# Substitutions in a minibinder against a Hymenobacter DUF6985 protein

The target is a DUF6985 domain-containing protein from Hymenobacter.

Target sequence: MLNWKETLRFSEFEGLTATVLLDFLRRKEPVSISFGEYGDMTELTSEAEAATEILLQRLPDLEQIVASTAFEHYQNVSREFKRIYGEKVEIPFAADAAALLPFYQLQRIYLPEDSEEGRFGLGFECEWEIEHGFGIQFRNWKIVEVGGDAEAFSFYD

Starting binder sequence: MSIEELVERFAKEFERILKNKEKIDKNRLREFFRDLAKKDVNNAEEIGKSLLKELLEKYEPDEAEEMYNFFVRILLKEINGYKKSQ

All structures and changes in binding described here are computational predictions, and none has been confirmed by measurement.

## 1. E63K/F70V/S85Q

Is E63K/F70V/S85Q, in the binder's helix 4, predicted to bring a gain in affinity?

Result: Yes, predicted affinity improves, and all three substitutions are carried forward.

Binder E63 has no stable contact, whereas K63 reverses the charge and forms a salt bridge with target E12. Binder F70 rests against target F13 and Y38, and the smaller V70 against F13 and E14. Position 85 makes no lasting contact either way. The new charge pair is a plausible cause, but this design cannot separate the three.

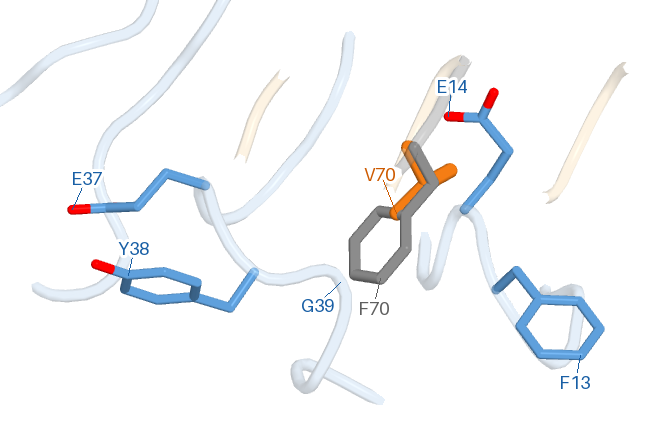
F70V, with the old side chain in gray, the new one in orange, and target residues including F13, E14 and Y38 in blue. These views use one predicted model apiece and draw its polar contacts as dashes; only those that persist from model to model count as bonds in the text.

## 2. R30L/E45S/L76F

If R30L/E45S/L76F were made, would predicted binding suffer?

Result: Yes, predicted binding would suffer badly, so design 1 remains the best design so far.

Before the change, binder R30 in helix 2 hydrogen-bonds to target Y38, E45 in helix 3 hydrogen-bonds to target H132, and L76 in helix 4 lies against target A150 and F153. Leucine cannot replace arginine's hydrogen bond, serine has less reach, and phenylalanine needs more room. The variant cannot be placed reliably on the target, so which of these matters is unknown.

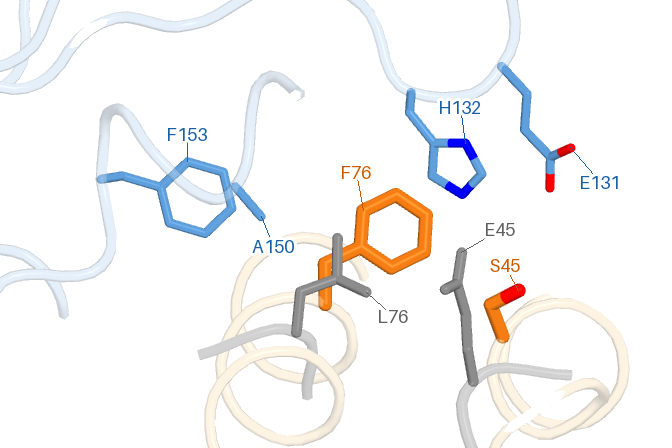
L76F and E45S with target E131, H132, A150 and F153.

## 3. K77V/G81W/K84Y

Does K77V/G81W/K84Y, toward the end of helix 4, leave predicted binding intact?

Result: No, it impairs predicted binding and is set aside.

Binder K77 forms a salt bridge with target E37 and hydrogen-bonds to target Y38 and the F155 backbone; valine offers only nonpolar contact with Y38 and F153. Binder W81 leans on target Y156 but lacks the backbone hydrogen bond that G81 makes to it. Binder Y84 loses the lysine's salt bridge to target E145. The added ring contact probably cannot repay so much lost polar bonding.

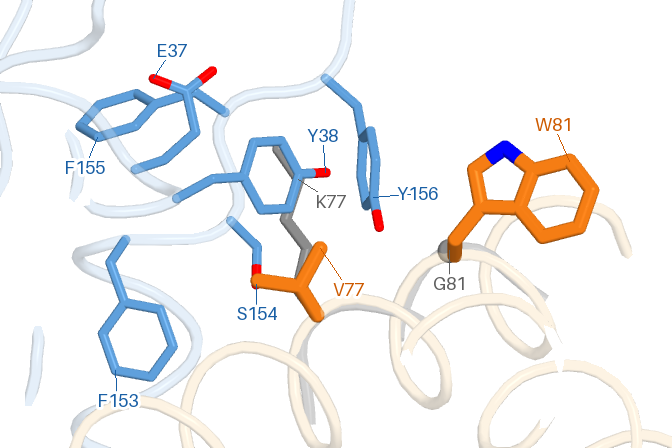
K77V and G81W with target E37, Y38, F153 and Y156.

## 4. V70F

Does the V70F variant gain or lose predicted affinity for the target?

Result: Neither; predicted affinity is about the same, and V70 stays.

The restored phenylalanine keeps valine's contacts with target F13 and E14 and also reaches Y38. Meanwhile, binder E66 loses touch with target F13, and binder K77 loses its hydrogen bond to Y38. Since either side chain serves, the gain in design 1 more likely comes from its other substitutions, presumably E63K.

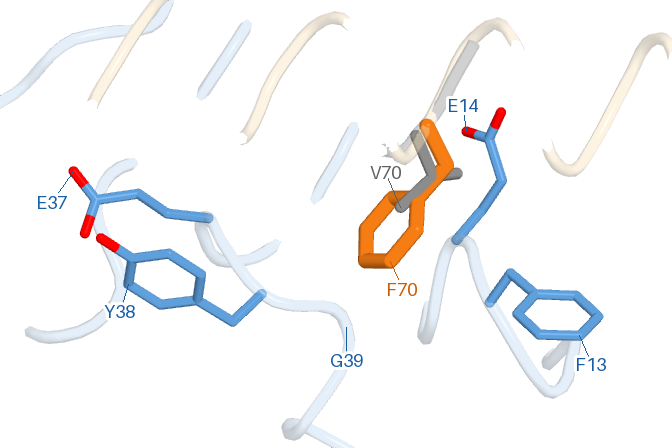
V70F with target F13, E14 and Y38.

## 5. I74S

How would I74S, in helix 4, change the modelled interaction with the target?

Result: It likely wouldn't change the modelled strength, and I74 is retained.

Serine touches target Y38 as isoleucine does. Binder R30 and K77 lose their hydrogen bonds to that tyrosine, while binder K26 gains one to the backbone of target E12. A large hydrophobic side chain appears dispensable at position 74.

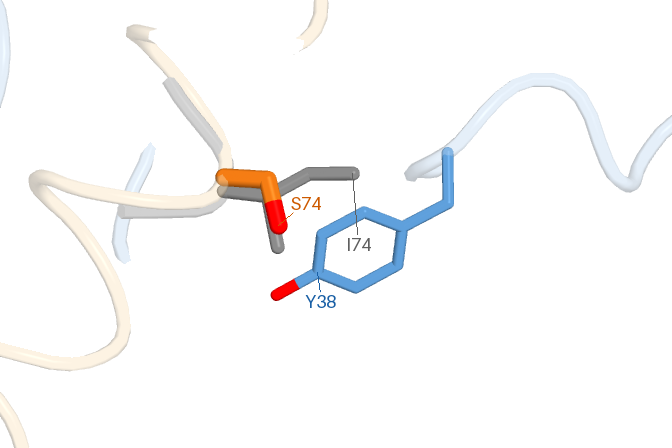
I74S with target Y38.

## 6. I24A/R30H/K77L

Is I24A/R30H/K77L expected to be a gain-of-affinity combination?

Result: No, it reduces predicted affinity and is not kept.

Binder loop position 24 only grazes the target before and after. Binder H30 still meets target Y38, but without arginine's hydrogen bond. Binder L77 preserves much of lysine's packing and the backbone hydrogen bond to target Y156, yet cannot pair with target E37. As in design 3, the missing charge is a suspect, though it is not the only change.

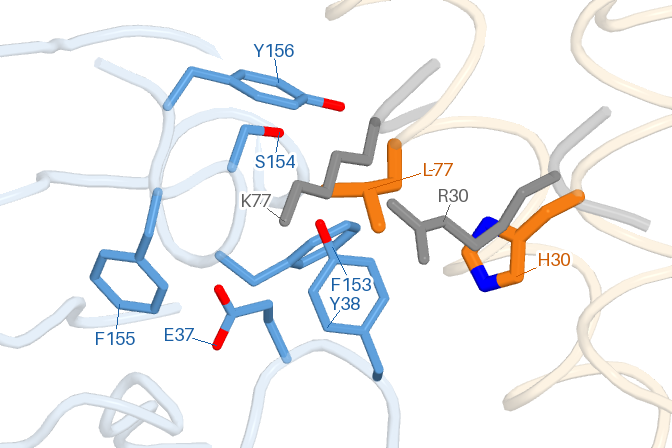
K77L and R30H with target E37, Y38, F153 and Y156.

## 7. R28F

If R28F were made in helix 2, would predicted binding suffer?

Result: No, predicted binding would actually improve. R28F joins E63K/F70V/S85Q in the best design so far.

Neither arginine nor phenylalanine makes lasting contact with the target here, so direct contacts do not explain the gain. The differences lie around target Y38, which gains a hydrogen bond from the binder's I24 backbone and packing from K26 and V70, while losing contact with binder R30 and its hydrogen bond to K77. The substitution may act indirectly, by altering how helix 2 sits.

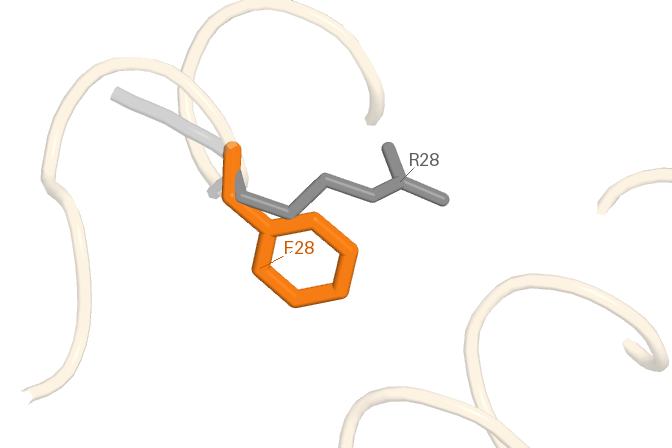
R28F, with no target residue near enough to be drawn.

## 8. K26N/E66H/V70Y

Does K26N/E66H/V70Y leave predicted binding intact?

Result: No, it severely impairs predicted binding, and design 7 stands.

In that design, binder K26 in helix 2 forms salt bridges with target E37 and D40, which neutral asparagine cannot do. In helix 4, E66 hydrogen-bonds to target S11 and the E14 backbone, and V70 sits against target F13, E14 and Y38. No dependable arrangement emerges for the variant, so its new contacts cannot be read.

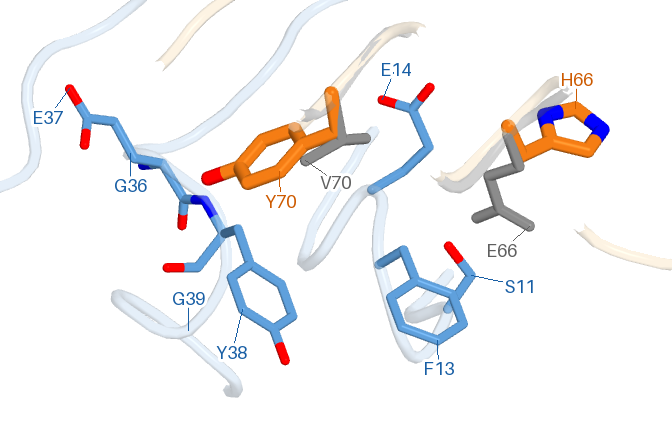
V70Y and E66H laid onto the earlier design's pose, with target S11, F13, E14 and Y38.

## 9. V70Y

Does the variant with V70Y alone gain or lose predicted affinity?

Result: It loses a great deal of predicted affinity, so V70 stays.

Tyrosine touches target F13 and Y38 and hydrogen-bonds to the Y38 backbone, but gives up valine's contact with E14. Also lost are the hydrogen bonds from binder I24 to target Y38 and from binder E66 to the target's E14 backbone. Phenylalanine is tolerated in design 4, albeit before R28F, so the cost may lie in accommodating the hydroxyl more than the ring. This substitution could account for much of the loss in design 8.

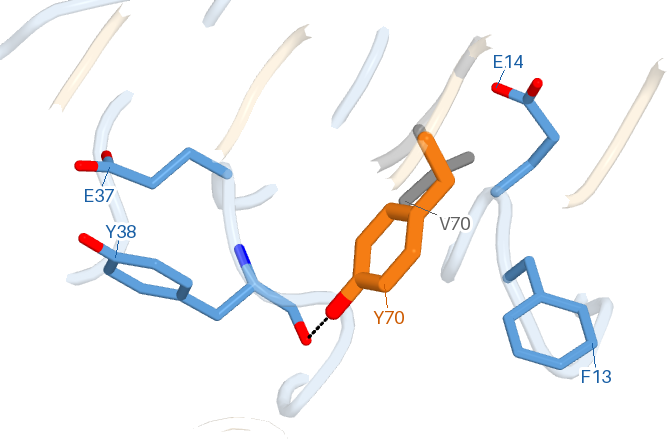
V70Y with target F13, E14, E37 and Y38.

## 10. K26W/E66Y/R73Q

How would K26W/E66Y/R73Q change the modelled interaction?

Result: It would greatly weaken the modelled interaction, and none of the three is kept.

Tryptophan removes the charge that binder K26 offers target E37 and D40. Glutamine removes the one that binder R73, in helix 4, offers target E14. Tyrosine puts a bulky ring where binder E66 bonds to target S11. Losing two positive charges against this acidic surface is plausibly costly, but the variant's position is too uncertain to confirm it.

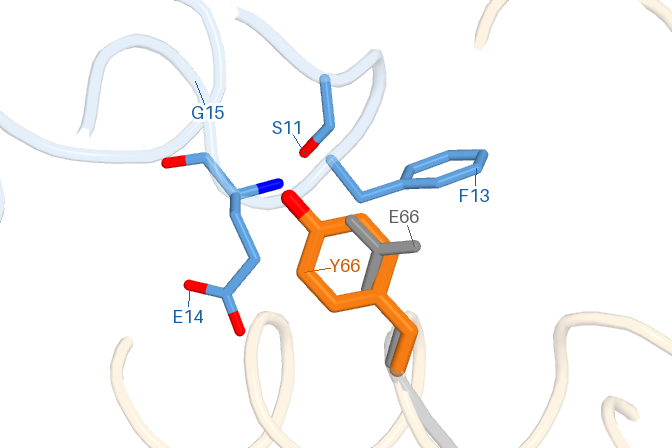
E66Y laid onto the earlier design's pose, with target S11, F13, E14 and G15.

## 11. D35E/V70F/K77I

Is D35E/V70F/K77I predicted to raise affinity?

Result: No, it lowers predicted affinity and is dropped.

Binder position 35, in helix 2, has no stable target partner with either acid. Binder F70 keeps valine's contacts and adds target G39. Binder I77 still touches target E37, but loses the salt bridge to it and the hydrogen bond to the target's F155 backbone. With V70F roughly neutral earlier, K77I is the likeliest cause, though it is not isolated.

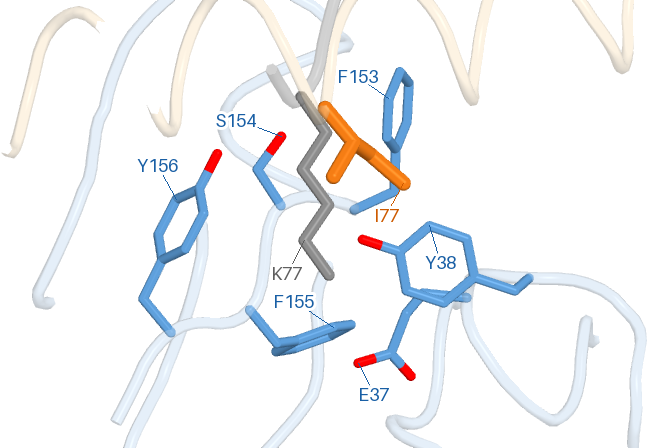
K77I with target E37, Y38, F153, F155 and Y156.

## 12. I74V/K77V/N80Q

If I74V/K77V/N80Q were made in helix 4, would predicted binding suffer?

Result: Yes, predicted binding would suffer greatly, leaving design 7 the best design so far.

Binder V74 keeps the contact with target Y38. Binder Q80 retains asparagine's hydrogen bond to target E151 and adds packing against A150, S154 and Y156. Binder V77, however, loses lysine's polar links to target E37, F155 and Y156, and binder K26 no longer pairs with target D40. These losses may outweigh the extra packing, although the longer side chain at 80 could carry its own cost.

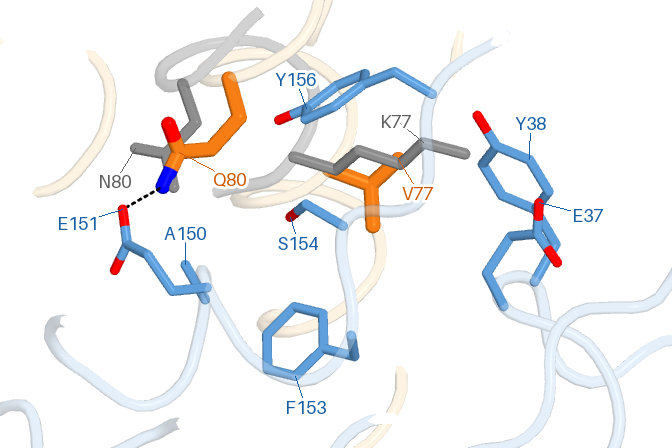
K77V and N80Q with target E37, Y38, E151 and Y156.

## 13. N80T

Does N80T leave predicted binding intact?

Result: No, it sharply impairs predicted binding, and N80 is retained.

Binder N80 hydrogen-bonds to target E151, whereas threonine rests against target Y156 instead. Farther away, binder I24, V70 and F71 lose their contacts with target Y38, while binder R30 and K77 gain some. Threonine is polar too, but its hydroxyl sits closer to the backbone than asparagine's amide and probably cannot reach E151.

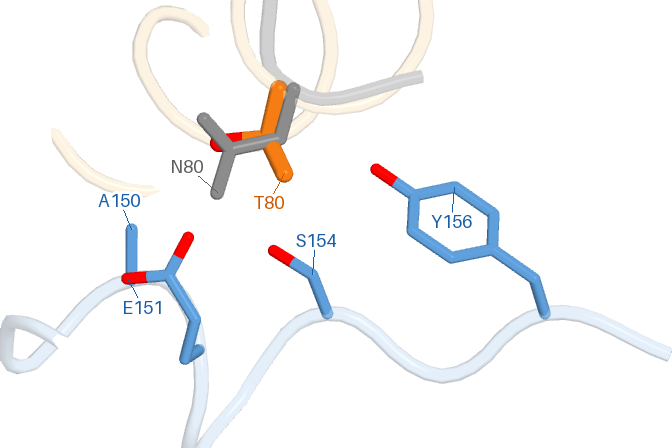
N80T with target A150, E151, S154 and Y156.

## 14. E45Y/R73F/L76Y

Does the E45Y/R73F/L76Y variant gain or lose predicted affinity?

Result: It loses predicted affinity by a wide margin and is set aside.

Binder E45 lies near the like-charged target E131, and binder R73 near target R108, so neutral replacements might ease repulsion. Yet E45 also hydrogen-bonds to target H132, and R73 pairs with target E14 while lying against Y110 and F153. Three new rings may disrupt these bonds and crowd the patch where binder L76 meets target A150 and F153. Without a trustworthy model of the complex, this remains an inference.

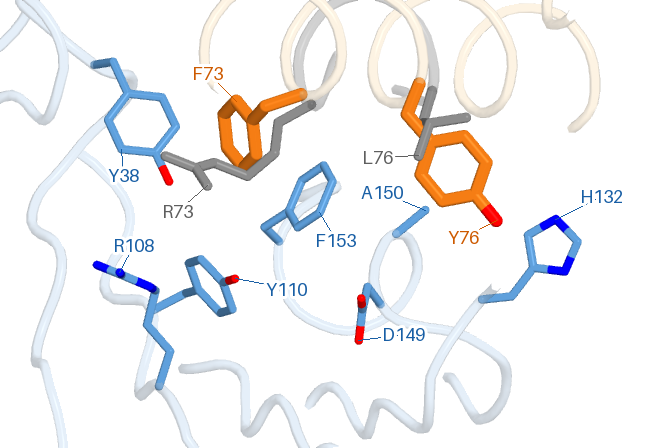
R73F and L76Y with target R108, Y110, A150 and F153.

## 15. K26N/E66L/N80F

How would K26N/E66L/N80F change the predicted interaction?

Result: It is predicted to weaken it drastically, and the variant is not kept.

Each substitution removes a group that bonds to the target: the K26 charge facing target E37 and D40, the E66 carboxylate facing target S11, and the N80 amide facing target E151. The variant settles into no convincing position. Design 13 suggests that position 80 is sensitive, but the blame cannot be divided here.

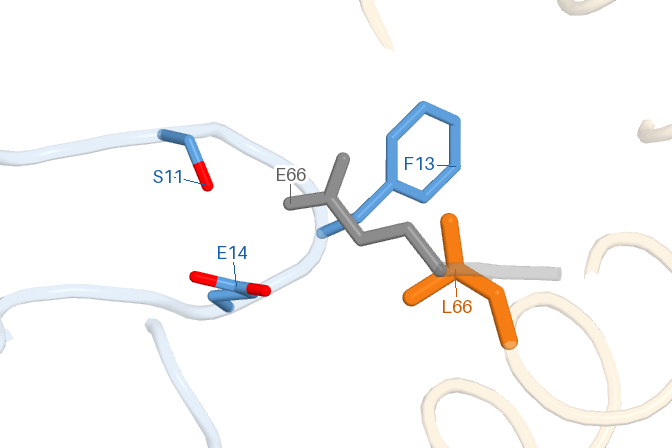
E66L with target S11, F13 and E14.

## 16. K84L

Is K84L predicted to be a gain-of-affinity substitution?

Result: No, it greatly reduces predicted affinity, and K84 stays.

Near the end of helix 4, leucine lies against target Y156 as lysine does, but cannot form the salt bridge to target E145. Binder K26 also loses its pairing with target D40, and binder I24 its hydrogen bond to target Y38. Because the local packing survives, the charge is probably what makes lysine valuable here.

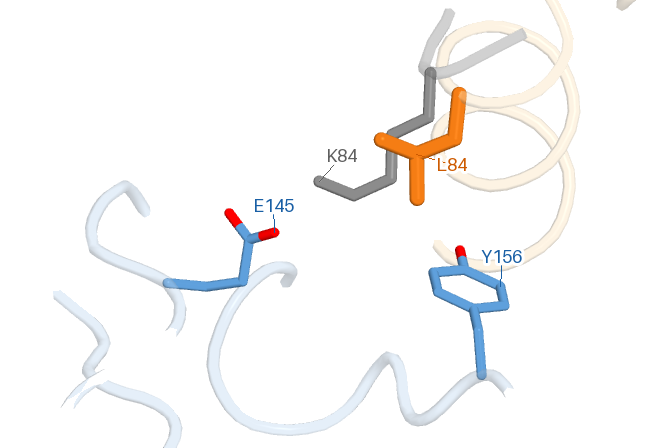
K84L with target E145 and Y156.

## What this target wants from a binder

The best design overall is design 7, carrying R28F/E63K/F70V/S85Q. It is predicted to bind far better than the starting binder, and its interface is modelled with confidence.

Final binder sequence: MSIEELVERFAKEFERILKNKEKIDKNFLREFFRDLAKKDVNNAEEIGKSLLKELLEKYEPDKAEEMYNVFVRILLKEINGYKKQQ

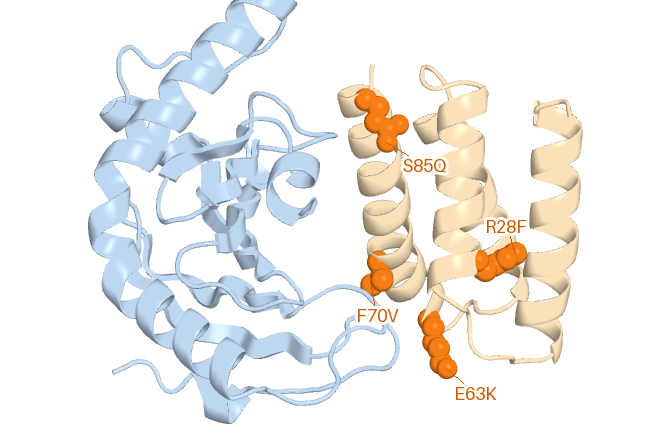
The whole final complex, with the target in pale blue, the binder in pale orange and the side chains that differ from the start as orange spheres.

The predictions favor positive side chains facing the target's acids. Binder K26 pairs with target E37 and D40, K49 with E131, K63 with E12, R73 with E14, K77 with E37, and K84 with E145. The evidence is cleanest for K84, which is tested alone. Every design replacing K26, R73 or K77 also fares worse, though always alongside other substitutions.

They also favor keeping hydrogen-bonding side chains of suitable reach, above all binder N80 opposite target E151 and, less certainly, binder E66 opposite target S11.

Helix 4 supplies most of the nonpolar surface, with binder M67, V70 and F71 against target F13, V70 and F71 also against Y38, and L76 against A150 and F153. Position 70 accepts valine or phenylalanine, and position 74 tolerates serine, both as tested before R28F. Away from the interface, phenylalanine is favored over arginine at binder position 28, for reasons that remain unclear.

The predictions argue against tyrosine at 70, threonine at 80, and exchanging a salt-bridging lysine for a hydrophobic residue, even one that keeps the packing.